Changes to an antibody Fv modelled against glucose-inhibited division protein B

The starting design is an antibody Fv that sits mainly on the strands of its target, glucose-inhibited division protein B from Chromatocurvus halotolerans. All structures and binding outcomes here are computer predictions, not measurements.

Target: MRHAAIIVALLSLIACTGDNAADVTLAQLAAQQDDYAGRQVVVSGTLRSHPDPLHYWIEDDAYHRVELDFPGDLTGREGEPLTVRGRFRYQPDRGRSIKVVSLE

Starting design: VH: EVQLVESGGGLVKPGGSLRLSCAASGFNVRSYIMSWVRQTPEKRLEWVATIFPEGGWTYFPDSVQGRFTISRDNAKNSLYLQMNSLRAEDTAVYYCARGSADDSGDPIDSWGQGTTVTVSS VL: DIVMTQTPLSLSVTPGQPASISCKSSQSIVDYFGFTDLNWYLQKPGQSPQLLIYLVSNRASGVPDRFSGSGSGTDFTLKISRVEAEDVGVYYCLQELPGKYTFGGGTKVEIK

The predicted pose of the binder on its target:
Amino acid sequence: MRHAAIIVALLSLIACTGDNAADVTLAQLAAQQDDYAGRQVVVSGTLRSHPDPLHYWIEDDAYHRVELDFPGDLTGREGEPLTVRGRFRYQPDRGRSIKVVSLE
Amino acid sequence: EVQLVESGGGLVKPGGSLRLSCAASGFNVRSYIMSWVRQTPEKRLEWVATIFPEGGWTYFPDSVQGRFTISRDNAKNSLYLQMNSLRAEDTAVYYCARGSADDSGDPIDSWGQGTTVTVSS
Amino acid sequence: DIVMTQTPLSLSVTPGQPASISCKSSQSIVDYFGFTDLNWYLQKPGQSPQLLIYLVSNRASGVPDRFSGSGSGTDFTLKISRVEAEDVGVYYCLQELPGKYTFGGGTKVEIK
């Protein structure tokens, strides 16, 4: 009747560099935000910003996004791919954010 | 076992300079937010510097901005505080401090034993 | 600029009795995302500070359940339900932003 395709992607599971951060996608954070709340994560997306007040987020092509709680200035880097490590936070009325430890 | 050992404190005259060091073990400083916090003779705690991992953003309160610089040497697993134009109010015990990277939040979770800086004529 | 004010400056407690320490901020410290990064530290005599409470009310690993934190907005409280000899020292509240910290003035706790 049908065909199923698939490519089983490998999810790399072991990257022992002294961090306990989970490698995730923005889609996973959006689908499982309660499961990841309070955990250290590493996630990538395209940097966006908006003035008034100036704030930053990263998003994927499906517009899943996470706000960046980060005191630094990212002026001129909008549109770049960015990998962020930090504590994932979520509140129903305030959305998804990462308390940033590092970005690159 | 996480350890932070400060050194380089001493007596210095106003206007002088001093460089503090913090030798870390049991973790890699390159992966953590690292800070210096000082304790005055009145036992007040004051934050004085922070450095972020990779990317190297640094932050200082107004009281030391432009006088203090924070840096790290990942190969030596060490953190540094360069203090210039020292004032009597900079007299304190200086602590090296590490931000947590586990599920307990991102508070300062480890402190060294401190090194004493005295700025006096 | 936020100022964190602790009261009392000191207290002397009979062992087994409760203690309560107040920390008040000069303005609300609830962040844009609805979180309040208000922490409590204990510095025992001759030691460096150690974390007790984070995010207002969460106990750090290994901290006894006789310690509890509460509060919101500008008013925060650390309670010790029954003070023990090992609880002596100076207690500090701390308001945390990413990479920036503001401490309260400290509260010395002694055994009577």

Binder residues are marked HC (heavy chain) or LC (light chain) and numbered sequentially along each chain; unmarked residues belong to the target. HC CDR-H2 covers Phe70, Pro71 and Val101, while CDR-H3 meets Arg87. LC CDR-L1 lies across Glu67, Asp69, Arg89 and Gln91, and CDR-L3 reaches Lys99. Each mutant is made from and compared with the baseline, the best design so far.

The first mutant changes HC aspartate 102 to leucine, HC aspartate 103 to asparagine, LC phenylalanine 33 to arginine and LC leucine 55 to histidine. HC Asp102 makes a backbone hydrogen bond to Arg87, LC Phe33 rests on Glu67, Asp69 and Ser97, and the other two graze the target. Predicted binding is far weaker. No reliable pose emerges, so the cause cannot be traced.

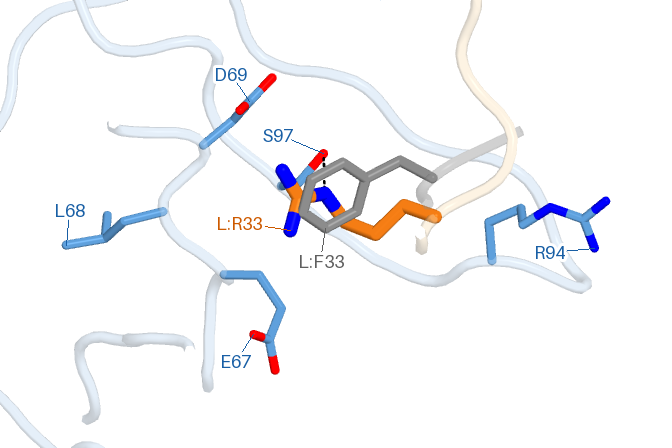
LC Phe33 to arginine near Glu67, Asp69 and Ser97, with the old side chain gray, the new one orange and target residues blue. The close-ups each come from a single predicted structure, whose polar contacts are dashed; the text follows the consensus of the predictions, so the two can differ.

Next, HC serine 100 and HC aspartate 106 both change to glutamine. The serine brushes Gln40 and Arg87, and the aspartate forms a salt bridge with Arg87. Predicted binding holds level. Neither glutamine engages the target much, but new contacts to Asp19, Gln40 and Phe70 elsewhere may offset the lost bridge.

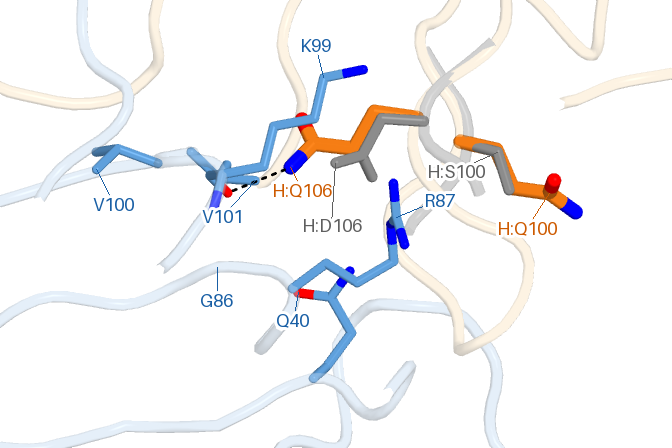
HC Ser100 and HC Asp106 to glutamine near Gln40, Arg87 and Lys99.

Another mutant pairs LC phenylalanine 35 to tyrosine with LC proline 98 to isoleucine. The phenylalanine lies along Arg89, Tyr90 and Gln91, the proline against Asp69 and Pro71. The result is a large predicted loss. LC Ile98 keeps its partners and adds Phe70, but LC Tyr35 retains only Arg89, and backbone-mediated hydrogen bonds to Gln91 and Gly72 disappear. A loosened CDR-L1 may be responsible, though the changes are not separated.

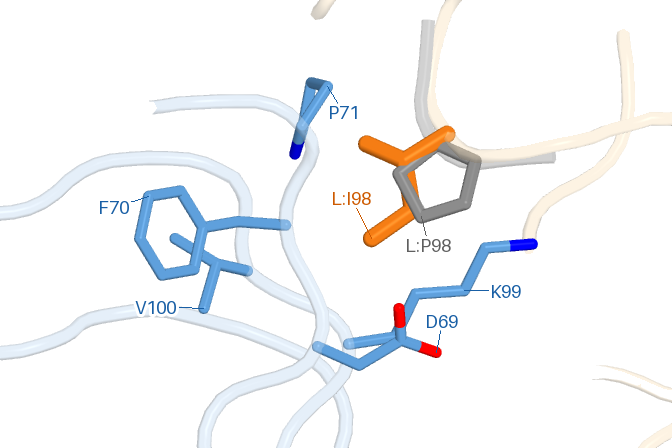
LC Pro98 to isoleucine near Asp69, Phe70 and Pro71.

LC glycine 34, whose backbone hydrogen-bonds to Gln91, changes to leucine. Predicted binding is essentially unchanged. The leucine lies against Gln91 and Arg94, apparently trading the bond for packing of similar value.

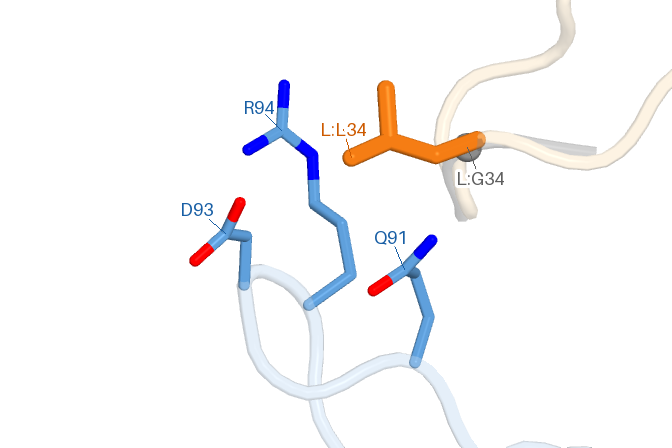
LC Gly34 to leucine near Gln91 and Arg94.

HC tyrosine 59 to threonine replaces a ring that touches Pro71 and hydrogen-bonds to the Gly72 backbone. There is no clear predicted gain or loss. Threonine still reaches Pro71, suggesting that the bond contributes little.

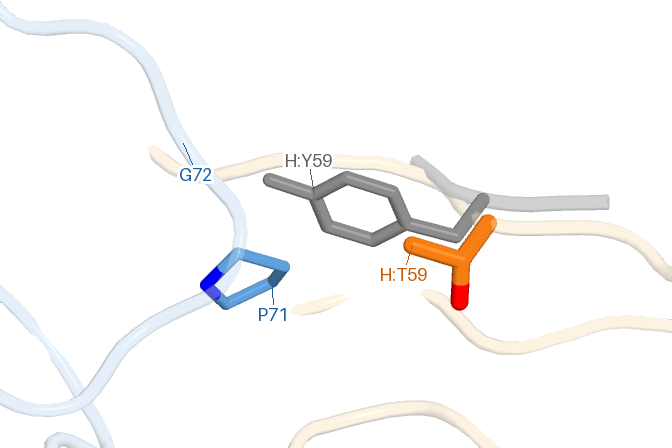
HC Tyr59 to threonine beside Pro71 and Gly72.

HC tryptophan 57, which sits against Phe70, Leu74 and Leu103, changes to tyrosine. Predicted binding is stronger, and this mutant becomes the baseline. The tyrosine contacts Phe70 and Gly72 and hydrogen-bonds to Arg77, while HC Phe52 also reaches Phe70. A smaller ring with a hydroxyl may better suit this boundary between nonpolar and charged surface.

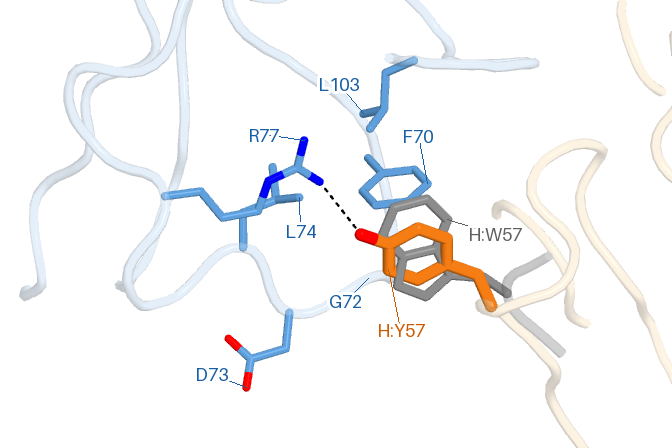
HC Trp57 to tyrosine among Phe70, Gly72, Leu74, Arg77 and Leu103.

LC phenylalanine 33 to serine removes the ring covering Glu67, Asp69 and Ser97. A predicted loss follows. Serine hydrogen-bonds to Asp69 and Ser97, but the LC Asp31 backbone releases Arg94 and HC Glu54 leaves Leu103. Small polar contacts, which compete with water, probably cannot replace the ring's broad packing.

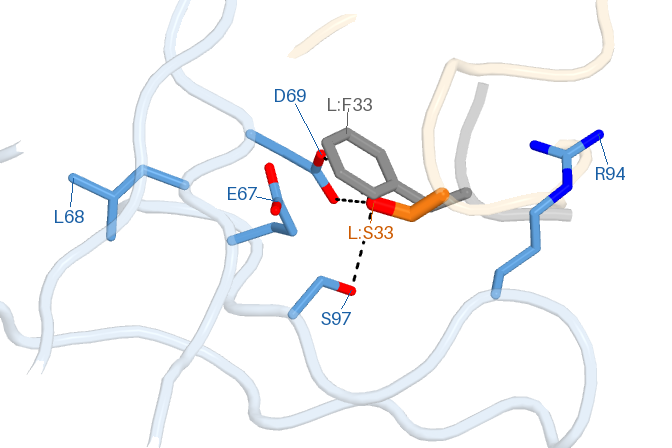
LC Phe33 to serine near Glu67, Asp69 and Ser97.

The next mutant combines HC alanine 101 to leucine with LC tyrosine 32 to arginine. The alanine only skims Gly18 and Gln40, and the tyrosine's backbone bonds to Arg94. The pair brings a predicted gain and is carried forward. HC Leu101 packs against Val101 and takes over a backbone bond to Arg87 from HC Asp102. LC Arg32 keeps the Arg94 bond and adds a salt bridge to Glu67. Added nonpolar contact and matched charge are both plausible contributors.

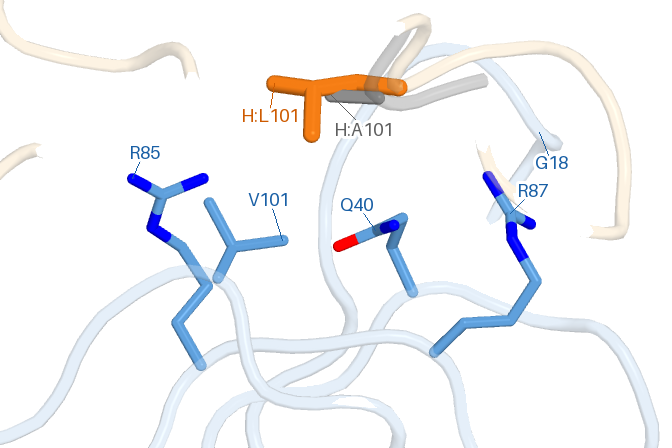
HC Ala101 to leucine near Gly18, Gln40, Arg87 and Val101.

HC phenylalanine 52 to tyrosine comes with HC aspartate 102 to leucine, LC aspartate 37 to asparagine and LC proline 98 to isoleucine. HC Phe52 covers Phe70 and Pro71, HC Asp102 is now marginal, LC Asp37 bridges Arg89 and Lys99, and LC Pro98 meets Asp69 and Pro71. Predicted binding weakens sharply. HC Tyr52 adds Val101 and the HC Leu102 backbone bonds to Arg87, but LC Ile98 leaves Asp69 and LC Asn37 forms neither salt bridge. Removing charge beside these basic residues is a likely cause, though it is not tested alone.

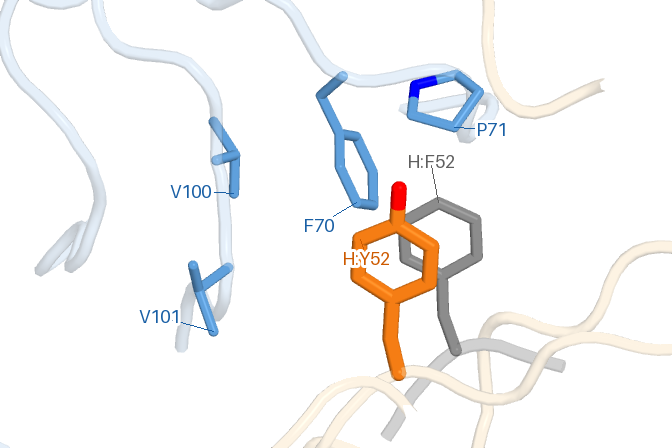
HC Phe52 to tyrosine near Phe70, Pro71, Val100 and Val101.

Another mutant changes HC proline 53 to alanine, HC glutamate 54 to arginine, HC aspartate 103 to isoleucine and HC serine 104 to glutamate. The proline touches Val101 and Ser102, and the glutamate touches Ser102 near the like-charged Glu104. The aspartate's backbone bonds to Arg87, which the serine grazes. Predicted binding is stronger, making this the new baseline. HC Ala53 forms a backbone-to-backbone hydrogen bond with Val101, and HC Phe52 spreads onto Val100 and Val101. HC Arg54 contacts Ser102 and Glu104 but nears Arg85; HC Ile103 and HC Glu104 behave much like their predecessors. Replacing proline frees a backbone NH, which may explain the gain, although no change is isolated.

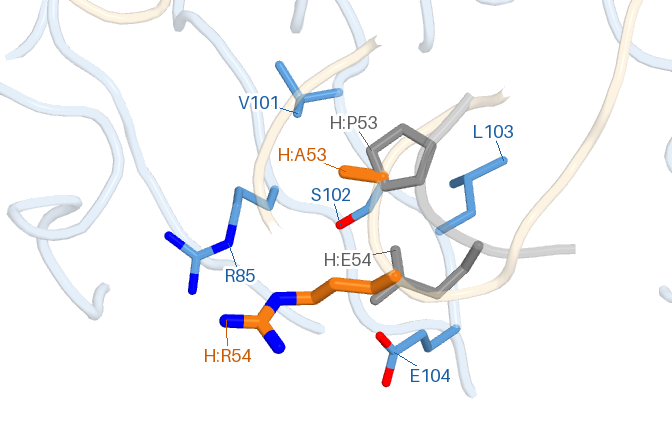
HC Pro53 to alanine and HC Glu54 to arginine near Arg85, Val101, Ser102 and Glu104.

HC glycine 55 to glutamate accompanies LC proline 98 to isoleucine. The glycine lies just within reach of Leu103 and Glu104, and the proline now rests on Asp69 and Lys99. Predicted binding stays about the same. HC Glu55 contacts Glu104 despite their shared charge, and LC Ile98 shifts to Pro71. This tolerance suggests the isoleucine is not solely responsible for the earlier losses.

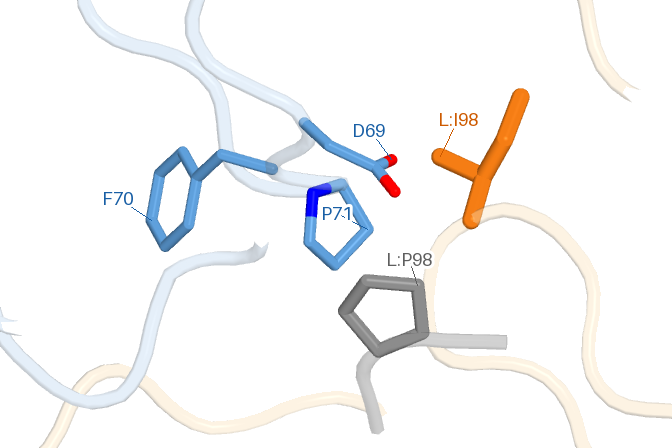
LC Pro98 to isoleucine near Asp69, Phe70 and Pro71, with the old binder laid onto the new pose.

HC arginine 54 to glycine removes the side chain lying on Ser102 and Glu104, close to Arg85. The prediction is comparable to the baseline. Glycine makes little contact, while HC Ala53 picks up Ser102 and the HC Ser31 backbone bonds to Arg85. The arginine therefore seems dispensable.

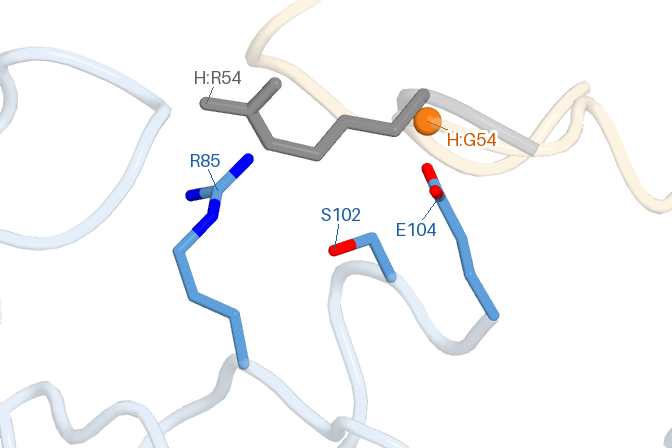
HC Arg54 to glycine near Arg85, Ser102 and Glu104.

Changing HC arginine 54 to aspartate reverses the charge between Arg85 and Glu104. Predicted binding hardly moves. Aspartate forms a salt bridge with Arg85 and a hydrogen bond with Ser102, but approaches Glu104. Either charge finds a like-charged neighbour here, so attraction and repulsion may cancel.

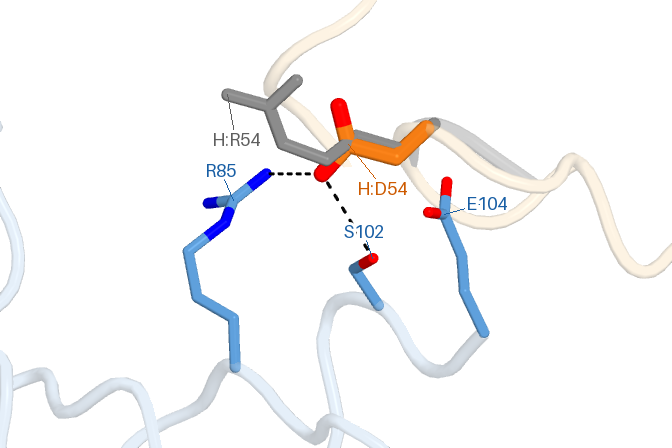
HC Arg54 to aspartate near Arg85, Ser102 and Glu104.

A further mutant changes HC arginine 54 to glutamine, HC glycine 55 to arginine, HC aspartate 102 to phenylalanine and LC proline 98 to threonine. HC Arg54 touches Ser102 and Glu104, LC Pro98 touches Asp69 and Lys99, and the others are peripheral. Again, predicted binding is level. HC Gln54 keeps Ser102, HC Arg55 nears the like-charged Arg77, HC Phe102 stays marginal and LC Thr98 moves to Pro71. These positions appear permissive.

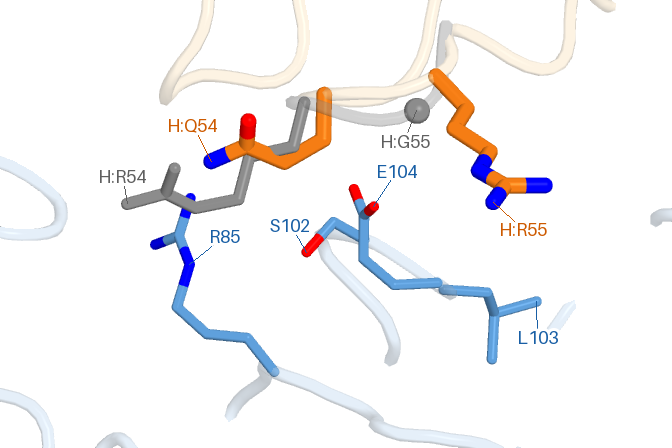
HC Arg54 to glutamine and HC Gly55 to arginine near Arg85, Ser102, Leu103 and Glu104.

HC arginine 54 to threonine is combined with HC isoleucine 103 to glutamate, LC glycine 34 to glutamate and LC phenylalanine 35 to tryptophan. The old residues respectively contact Ser102 and Glu104, bond to Arg87, bond to Gln91, and lie on Arg89 and Gln91. This gives a predicted loss. HC Thr54 keeps Glu104, and HC Glu103 and LC Trp35 retain their partners. LC Glu34 swaps its backbone bond for a salt bridge to Arg94, which the LC Asp31 backbone releases. CDR-L1 may be displaced, but the contacts do not clearly explain the result.

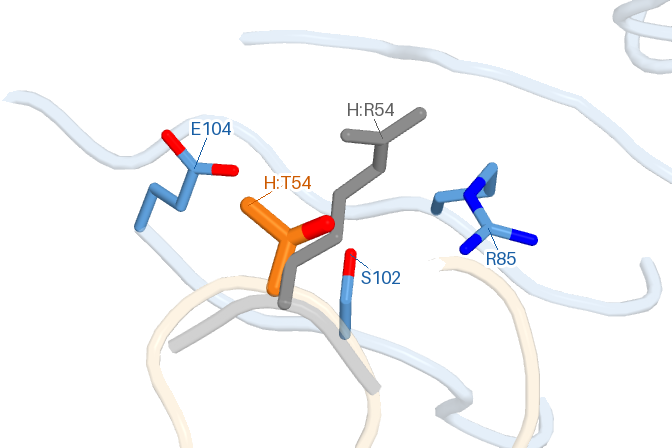
HC Arg54 to threonine near Arg85, Ser102 and Glu104.

The best design overall carries HC Ala53, HC Arg54, HC Tyr57, HC Leu101, HC Ile103, HC Glu104 and LC Arg32. Its interface is confidently modelled, and its predicted binding is far stronger than the starting design's.

Best design: VH: EVQLVESGGGLVKPGGSLRLSCAASGFNVRSYIMSWVRQTPEKRLEWVATIFARGGYTYFPDSVQGRFTISRDNAKNSLYLQMNSLRAEDTAVYYCARGSLDIEGDPIDSWGQGTTVTVSS VL: DIVMTQTPLSLSVTPGQPASISCKSSQSIVDRFGFTDLNWYLQKPGQSPQLLIYLVSNRASGVPDRFSGSGSGTDFTLKISRVEAEDVGVYYCLQELPGKYTFGGGTKVEIK

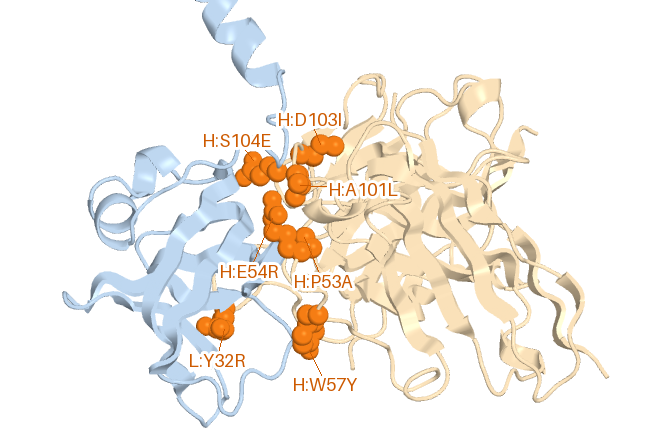
The whole final complex, with the target pale blue, the binder pale orange and side chains that differ from the start as orange spheres.

Against this target, the predictions favor nonpolar cover over Phe70, Pro71 and Val101, supplied by HC Phe52 and HC Leu101, with tyrosine over tryptophan at HC 57. They favor backbone hydrogen bonds from HC Ala53 to Val101 and from CDR-H3 to Arg87 and Lys99. On the light chain, the preferred pattern is phenylalanine at LC 33 and LC 35, arginine at LC 32 facing Glu67, and aspartate at LC 37 facing Arg89 and Lys99. Of these preferences, only those at HC 57 and LC 33 rest on single changes. HC 54, HC 55, HC 59 and LC 98 appear to allow variety. The predictions argue against a small polar residue at LC 33 and, less directly, against enlarging LC Phe35 or neutralizing LC Asp37.